The target was a BrnT family toxin.

Target sequence: MGVRFEWDPPKAAANLRTHRVSFAEAVTVLEDEFALTREDPDAVEEPRFVTLGLSSLGNLLVVVYAYREPDIIRVISAWKANKHQRVLYEEGRS

Starting minibinder sequence: METKKYENMTPQEVKKELYRDIRKIPNIRVNSVQVAETKKGKWYAFVIVTDKRKGERVARIFKANSARELAEKVLEAMEELSQ

This is the structural model for those sequences.
Amino acid sequence: MGVRFEWDPPKAAANLRTHRVSFAEAVTVLEDEFALTREDPDAVEEPRFVTLGLSSLGNLLVVVYAYREPDIIRVISAWKANKHQRVLYEEGRS
Amino acid sequence: METKKYENMTPQEVKKELYRDIRKIPNIRVNSVQVAETKKGKWYAFVIVTDKRKGERVARIFKANSARELAEKVLEAMEELSQ
């Protein structure tokens, strides 16, 4: 029922090695009431989005994902937010 | 629920107003609403609520051609869920 999350396992493994963030943690930012979401400006073929939010583990993450009809979110990449993004996130909380 | 107010809202305004409107609907609790508008003018909402009767999280994705249409789809779905 509802949304399904999917990802390419080799890409998830590479993301964990490179960025030290699992995609399982990454999807939890979508439950953050204060998350900031916008279109990925580099998207070409399918709509992609970027969400800046707190994970269930308390990490502030940037998560890139695509929407696939009807109810699939495909996770593409995720990493810890930088200082500028942290400022943006804190400003959006007010 | 009336949605005309959504016509000229930004994604952030739509997100805030959806929180207010969904909170009026019985039997559900809003956990998260994410709203985005693409360069092509398409609107998306990623909505997570809790169905209080069943104790279940329900996640839905909505696509629309305008802020108002997006809000209509979200609120209609939440009212149906509340039944």
């Amino acid at each position: 029922m509802g949304v399904r999350f999917e990802w390419d396992p080799p890409k998830a493994a590479a993301n964990l090695r490179t960025h030290r963030v699992s995609f399982a943690e990454a999807v939890t930012v979508l439950e953050d009431e204060f998350a900031l979401t916008r279109e990925d400006p580099d998207a070409v073929e399918e709509p992609r989005f970027v969400t800046l939010g707190l994970s269930s583990l308390g990490n502030l993450l940037v998560v890139v994902y695509a929407y696939r009809e009807p109810d699939i979110i495909r996770v593409i990449s995720a990493w810890k937010a930088n200082k500028h993004q942290r400022v943006l996130y804190e400003e959006g909380r007010s | 629920m009336e949605t005309k107010k959504y016509e000229n809202m930004t994604p952030q305004e739509v997100k805030k107003e959806l929180y207010r409107d969904i909170r009026k609907i019985p039997n559900i609790r809003v956990n998260s609403v994410q709203v985005a508008e693409t360069k092509k003018g398409k609107w998306y909402a990623f909505v997570i609520v809790t169905d209080k009767r069943k104790g279940e999280r329900v996640a839905r994705i909505f696509k629309a051609n305008s802020a108002r249409e997006l809000a209509e789809k979200v609120l209609e779905a939440m009212e149906e869920l509340s039944q």

All structures and binding effects here were computed, not measured, and should be read as predictions.

Step 1 made the binder mutation A36->L. Predicted binding by this variant trailed far behind that of the starting design, which remained the incumbent. In the binder's first strand, A36 had rested against target R38 and F49. Leucine touched target T37 and F49 instead, while binder Q34 lost its hydrogen bond to target T37 and binder Y44 left target P47. The larger side chain probably crowded a close fit.

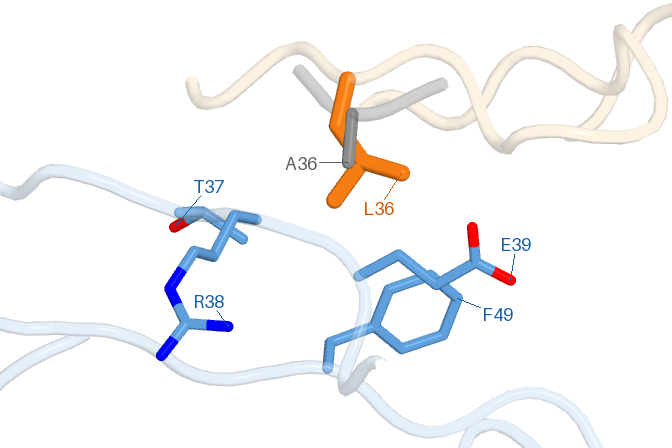
A36->L beside target T37, R38, E39 and F49, with the old side chain gray, the new one orange and target residues blue. Only one of the repeated predictions is pictured each time, with dashes for its possible hydrogen bonds; the text follows the consensus of the predictions, so the two can differ.

Step 2 tested K39->H, which seemed to enhance predicted affinity. This loop position hydrogen-bonded through its backbone to target E39 in both designs. Histidine gave up the lysine's hydrogen bond to the backbone of target P41, but lay against E39 and made a further hydrogen bond to it. A compact polar ring may suit that acidic neighbor better than a flexible lysine, and H39 was carried forward.

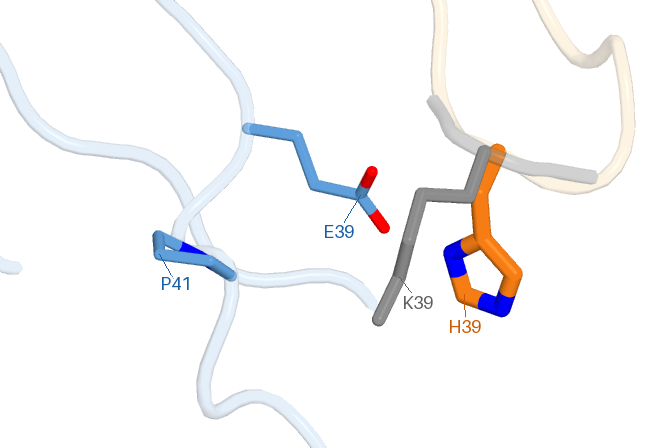
K39->H with target E39 and P41.

Step 3 introduced I61->E, which likely lost heavily to the incumbent on modeled binding. From the third strand, I61 had reached target V3, Y67, D71 and I73. Glutamate retained only Y67, and the binder shifted on the target. A negative charge was presumably costly in a mostly nonpolar patch bordered by an aspartate.

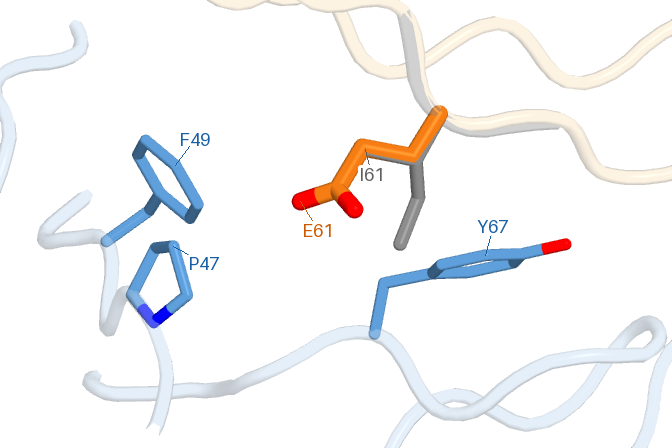
I61->E near target P47, F49 and Y67, with the old binder superimposed on the new pose.

In step 4, binding by the Y44->R variant was predicted to fall far short of the incumbent's. Y44, in the second strand, had covered target P47, F49 and Y67. Arginine missed P47, and nearby binder F46 lost contact with target F49 and Y65. This surface of rings apparently favored an aromatic partner, which may also have helped to seat F46.

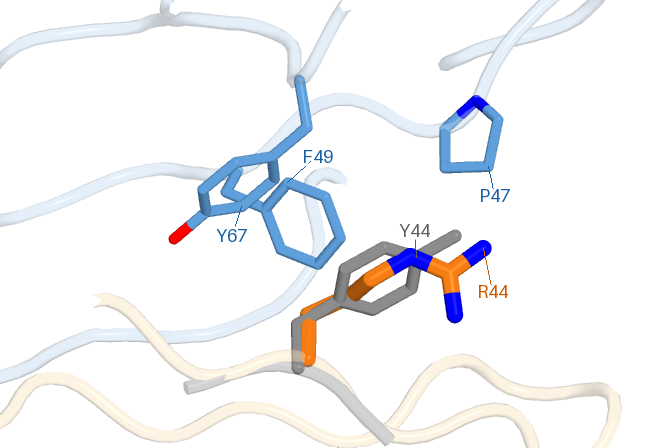
Y44->R with target P47, F49 and Y67.

Step 5 combined K15->G + I61->V, which appeared to raise computed affinity. In the first helix, glycine removed the lysine's hydrogen bonds to the backbone of target E33 and A35, while valine at 61 touched only target Y67. New hydrogen bonds joined binder Y19 to target E33 and binder S32 to the backbone of target D32. This comparison alone could not assign the gain to either mutation, and both entered the incumbent.

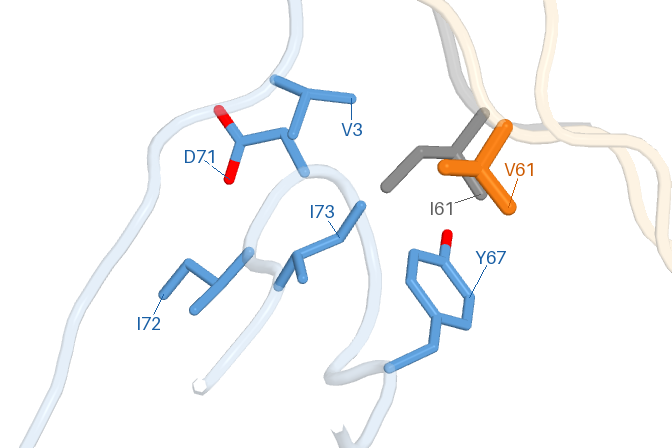
I61->V with target V3, Y67, D71 and I73.

Step 6 made the reversion V61->I, a likely tie with the incumbent on predicted binding. Isoleucine recovered contact with target V3, D71 and I73, but binder A59 lost its backbone hydrogen bond to target V3. Since either residue served about equally alongside G15, the preceding gain probably came from K15->G, although the contacts did not clearly explain why. V61 stayed.

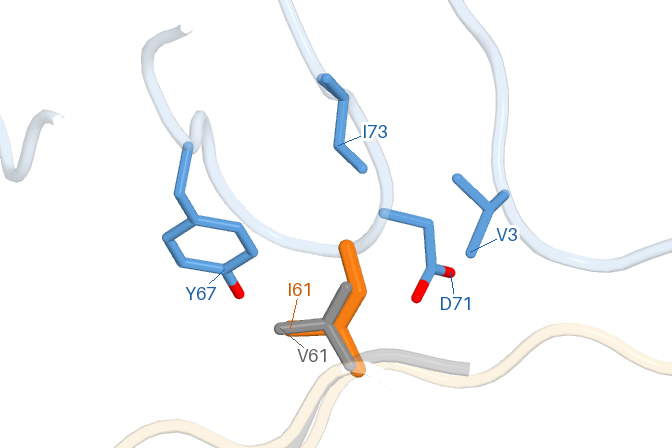
V61->I with target V3, Y67, D71 and I73.

In step 7, modeled binding by the Q12->T + T38->R variant lagged far behind the incumbent's. Binder Q12, in the first helix, had only grazed target T37, whereas binder T38, in the first strand, had sat against target E39 and F49. The variant could not be placed reliably on the target. Arginine may have been too bulky there, but neither mutation was tested alone.

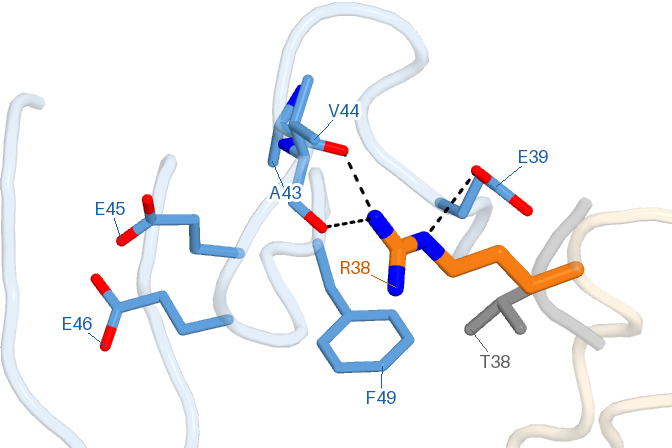
T38->R with target E39, E45, E46 and F49.

Step 8 tested A59->R, which seemed to leave predicted affinity intact. This third-strand position kept its backbone hydrogen bond and packing with target V3, and arginine added contact with target F5 and a salt bridge to target E31. The cost of ordering and desolvating a long, charged side chain may have offset those additions. The incumbent kept A59.

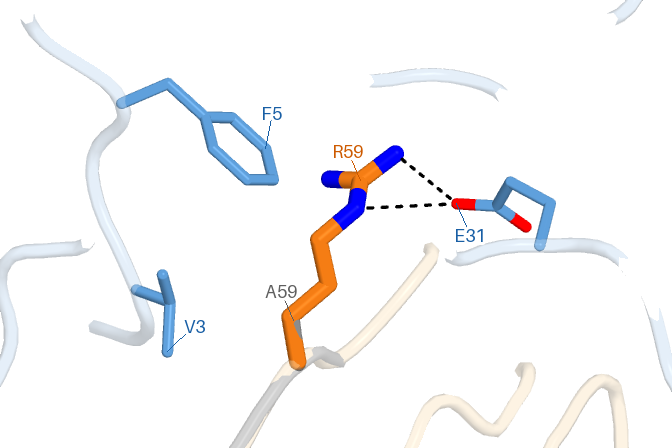
A59->R with target V3, F5 and E31.

Step 9 introduced V61->F, likely a large loss against the incumbent in computed binding. Phenylalanine reached target F49 as well as Y67. However, binder T38 and F46 both lost target F49, and F46 also left target Y65, touching target V3 and L30 instead. The added ring seemed to displace its neighbors, suggesting that size mattered here as well as hydrophobicity.

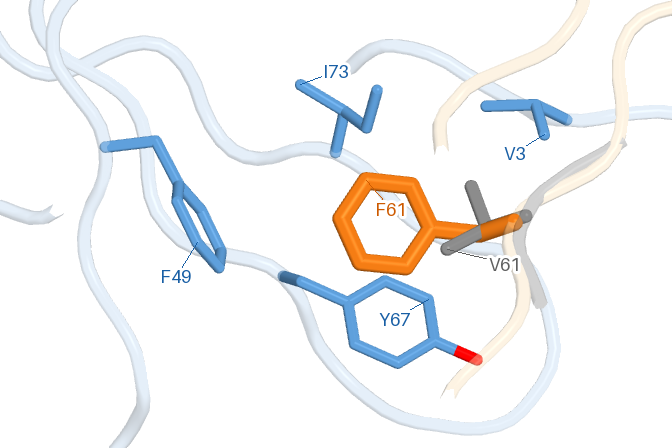
V61->F with target V3, F49, Y67 and I73.

In step 10, binding by the Q12->T + S32->Y variant was predicted to trail the incumbent's by a wide margin. In the first strand, S32 had touched target E31 and hydrogen-bonded to the backbone of target L30 and D32. No dependable arrangement of the complex emerged. Tyrosine might not have fitted so near the target backbone, but Q12->T, shared with step 7, could also have been responsible.

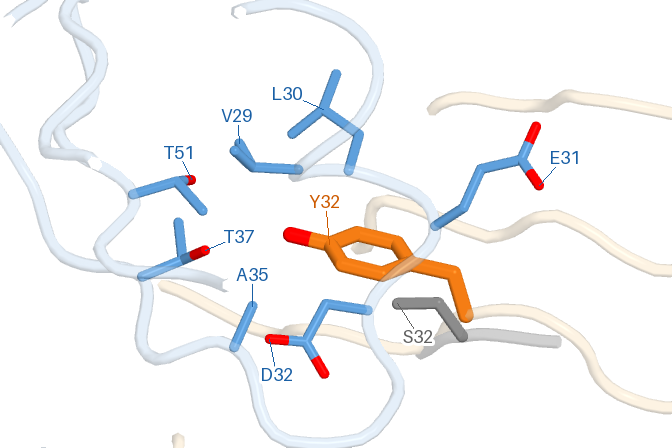
S32->Y near target L30, E31 and D32, with the variant superimposed on the earlier design's pose.

Step 11 made F46->T, which seemed to diminish modeled affinity sharply. From the second strand, F46 had nestled among target F49, Y65 and I73. Threonine offered only a hydrogen bond to target Y67, and binder S32 lost its bond to the backbone of target D32. A small polar group was probably poor compensation for a buried ring.

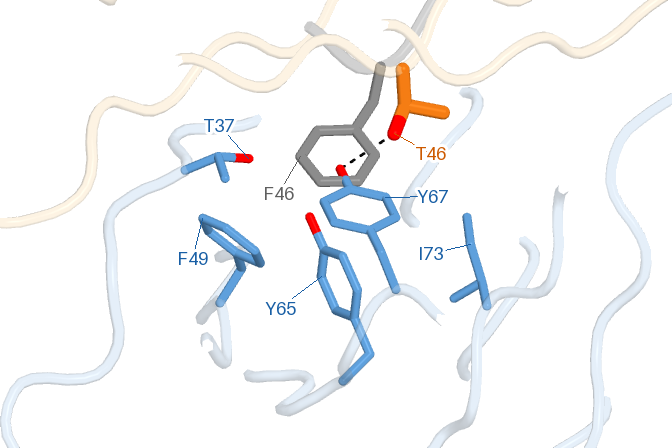
F46->T with target F49, Y65, Y67 and I73.

Step 12 tested S32->G, which likely beat the incumbent on predicted binding. Glycine surrendered the serine's hydrogen bonds and merely brushed target L30 and E31. Elsewhere, binder Q12 gained a hydrogen bond to the backbone of target T37, and binder N31 and Q34 settled against target E31 and L30, respectively. Other contacts lapsed, including the hydrogen bond from binder Y19 to target E33. Removing the side chain may have let the first strand fit more comfortably, and G32 was carried forward.

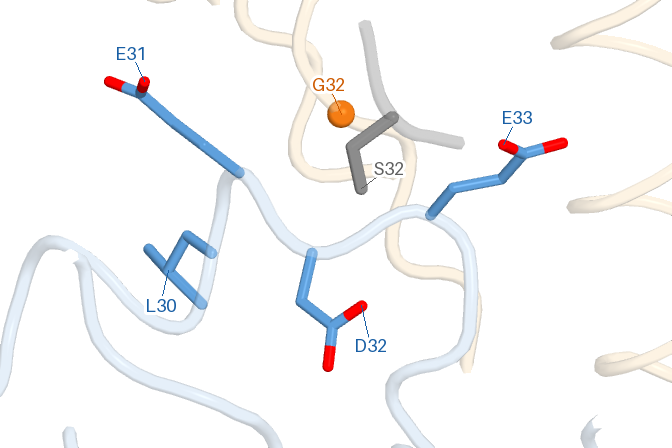
S32->G with target L30, E31, D32 and E33.

In step 13, computed binding by the Y19->I variant resembled that of the incumbent. Both side chains leaned on target E33 from the first helix, and in the variant binder R23 formed a salt bridge to that glutamate. The aromatic ring therefore appeared dispensable, but with no clear gain, Y19 stayed.

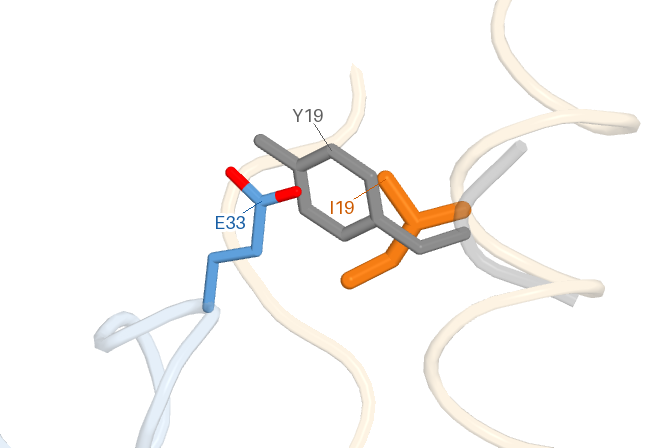
Y19->I with target E33.

Step 14 introduced Q12->K, which appeared to preserve predicted affinity. Lysine exchanged the glutamine's hydrogen bond to the backbone of target T37 for one to the backbone of target G92, and it also touched target L36. The trade was apparently even, and Q12 was retained.

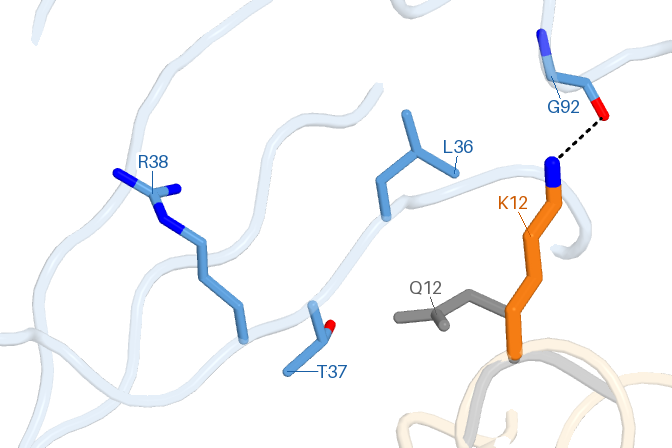
Q12->K with target L36, T37, R38 and G92.

Step 15 made Q12->W, which likely tied with the incumbent on modeled binding. Tryptophan lost the bond to target T37 and only skimmed target A35, L36 and G92, while binder K16 gained a salt bridge to target E33. The incumbent again stood. Such tolerance at position 12 hinted that T38->R and S32->Y had caused the losses in steps 7 and 10, although threonine could have behaved differently in that earlier background.

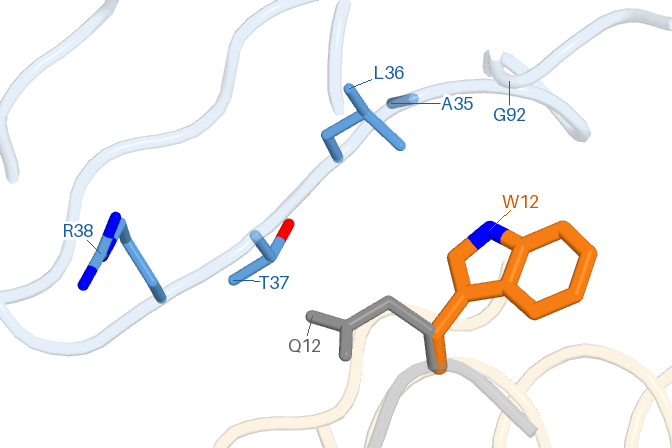
Q12->W with target A35, L36, T37 and G92.

In step 16, predicted binding by the F46->V variant fell far below the incumbent's. Binder F46 had by then spanned target F49, Y65, Y67 and I73, of which valine reached only I73. The backbone hydrogen bond between binder A59 and target V3 also disappeared. Because small polar and small nonpolar replacements both fared poorly, this position probably needed the reach and broad face of the ring.

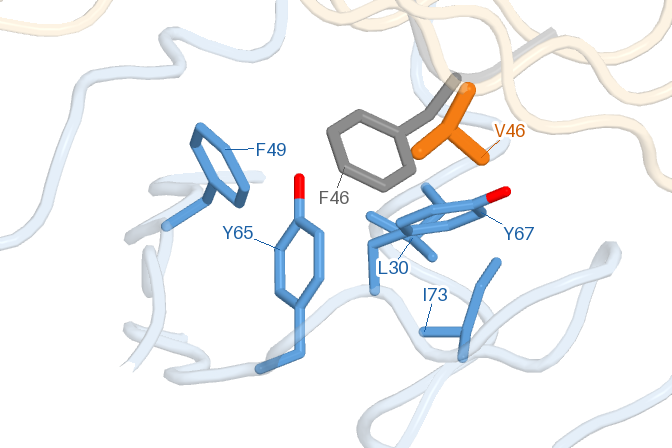
F46->V with target F49, Y65, Y67 and I73.

The best design in the series was the incumbent from step 12, carrying K15->G + S32->G + K39->H + I61->V. It ranked far above the start in predicted binding, and its interface was modeled with confidence.

Final sequence: METKKYENMTPQEVGKELYRDIRKIPNIRVNGVQVAETHKGKWYAFVIVTDKRKGERVARVFKANSARELAEKVLEAMEELSQ

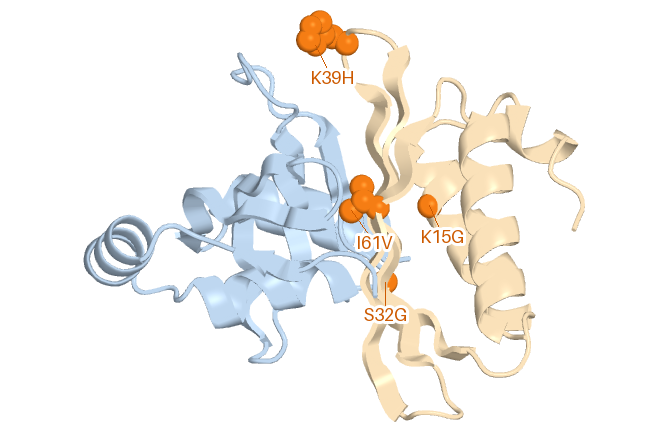
The final complex, with the target pale blue, the binder pale orange and the side chains that differ from the start as orange spheres.

Taken together, the predictions favored a binder that covered the target's nonpolar patch of P47, F49, Y65, Y67 and I73 with aromatic residues at binder positions 44 and 46, flanked by valine or isoleucine at 61. Along the binder's first strand they favored small residues, alanine at 36 and glycine at 32, with histidine at 39 to meet target E39 and probably glycine at 15 in the helix. The final model also held hydrogen bonds from binder Q34 to target L30, D32 and T37, packing of binder I48 against target L30 and E31, and salt bridges from binder R57 and K63 to target E31 and E69, respectively, although these positions were never varied. Binder positions 12, 19 and 59 tolerated the single substitutions tried, with 59 keeping its backbone bond to target V3.

Within the binder, the predictions argued against shrinking F46, replacing Y44 with arginine, placing a negative charge or a large ring at 61, and adding bulk at 36 or, less certainly, at 32 and 38. Side chains that fitted without disturbing the aromatic contacts appeared to matter more than extra contacts at any one position.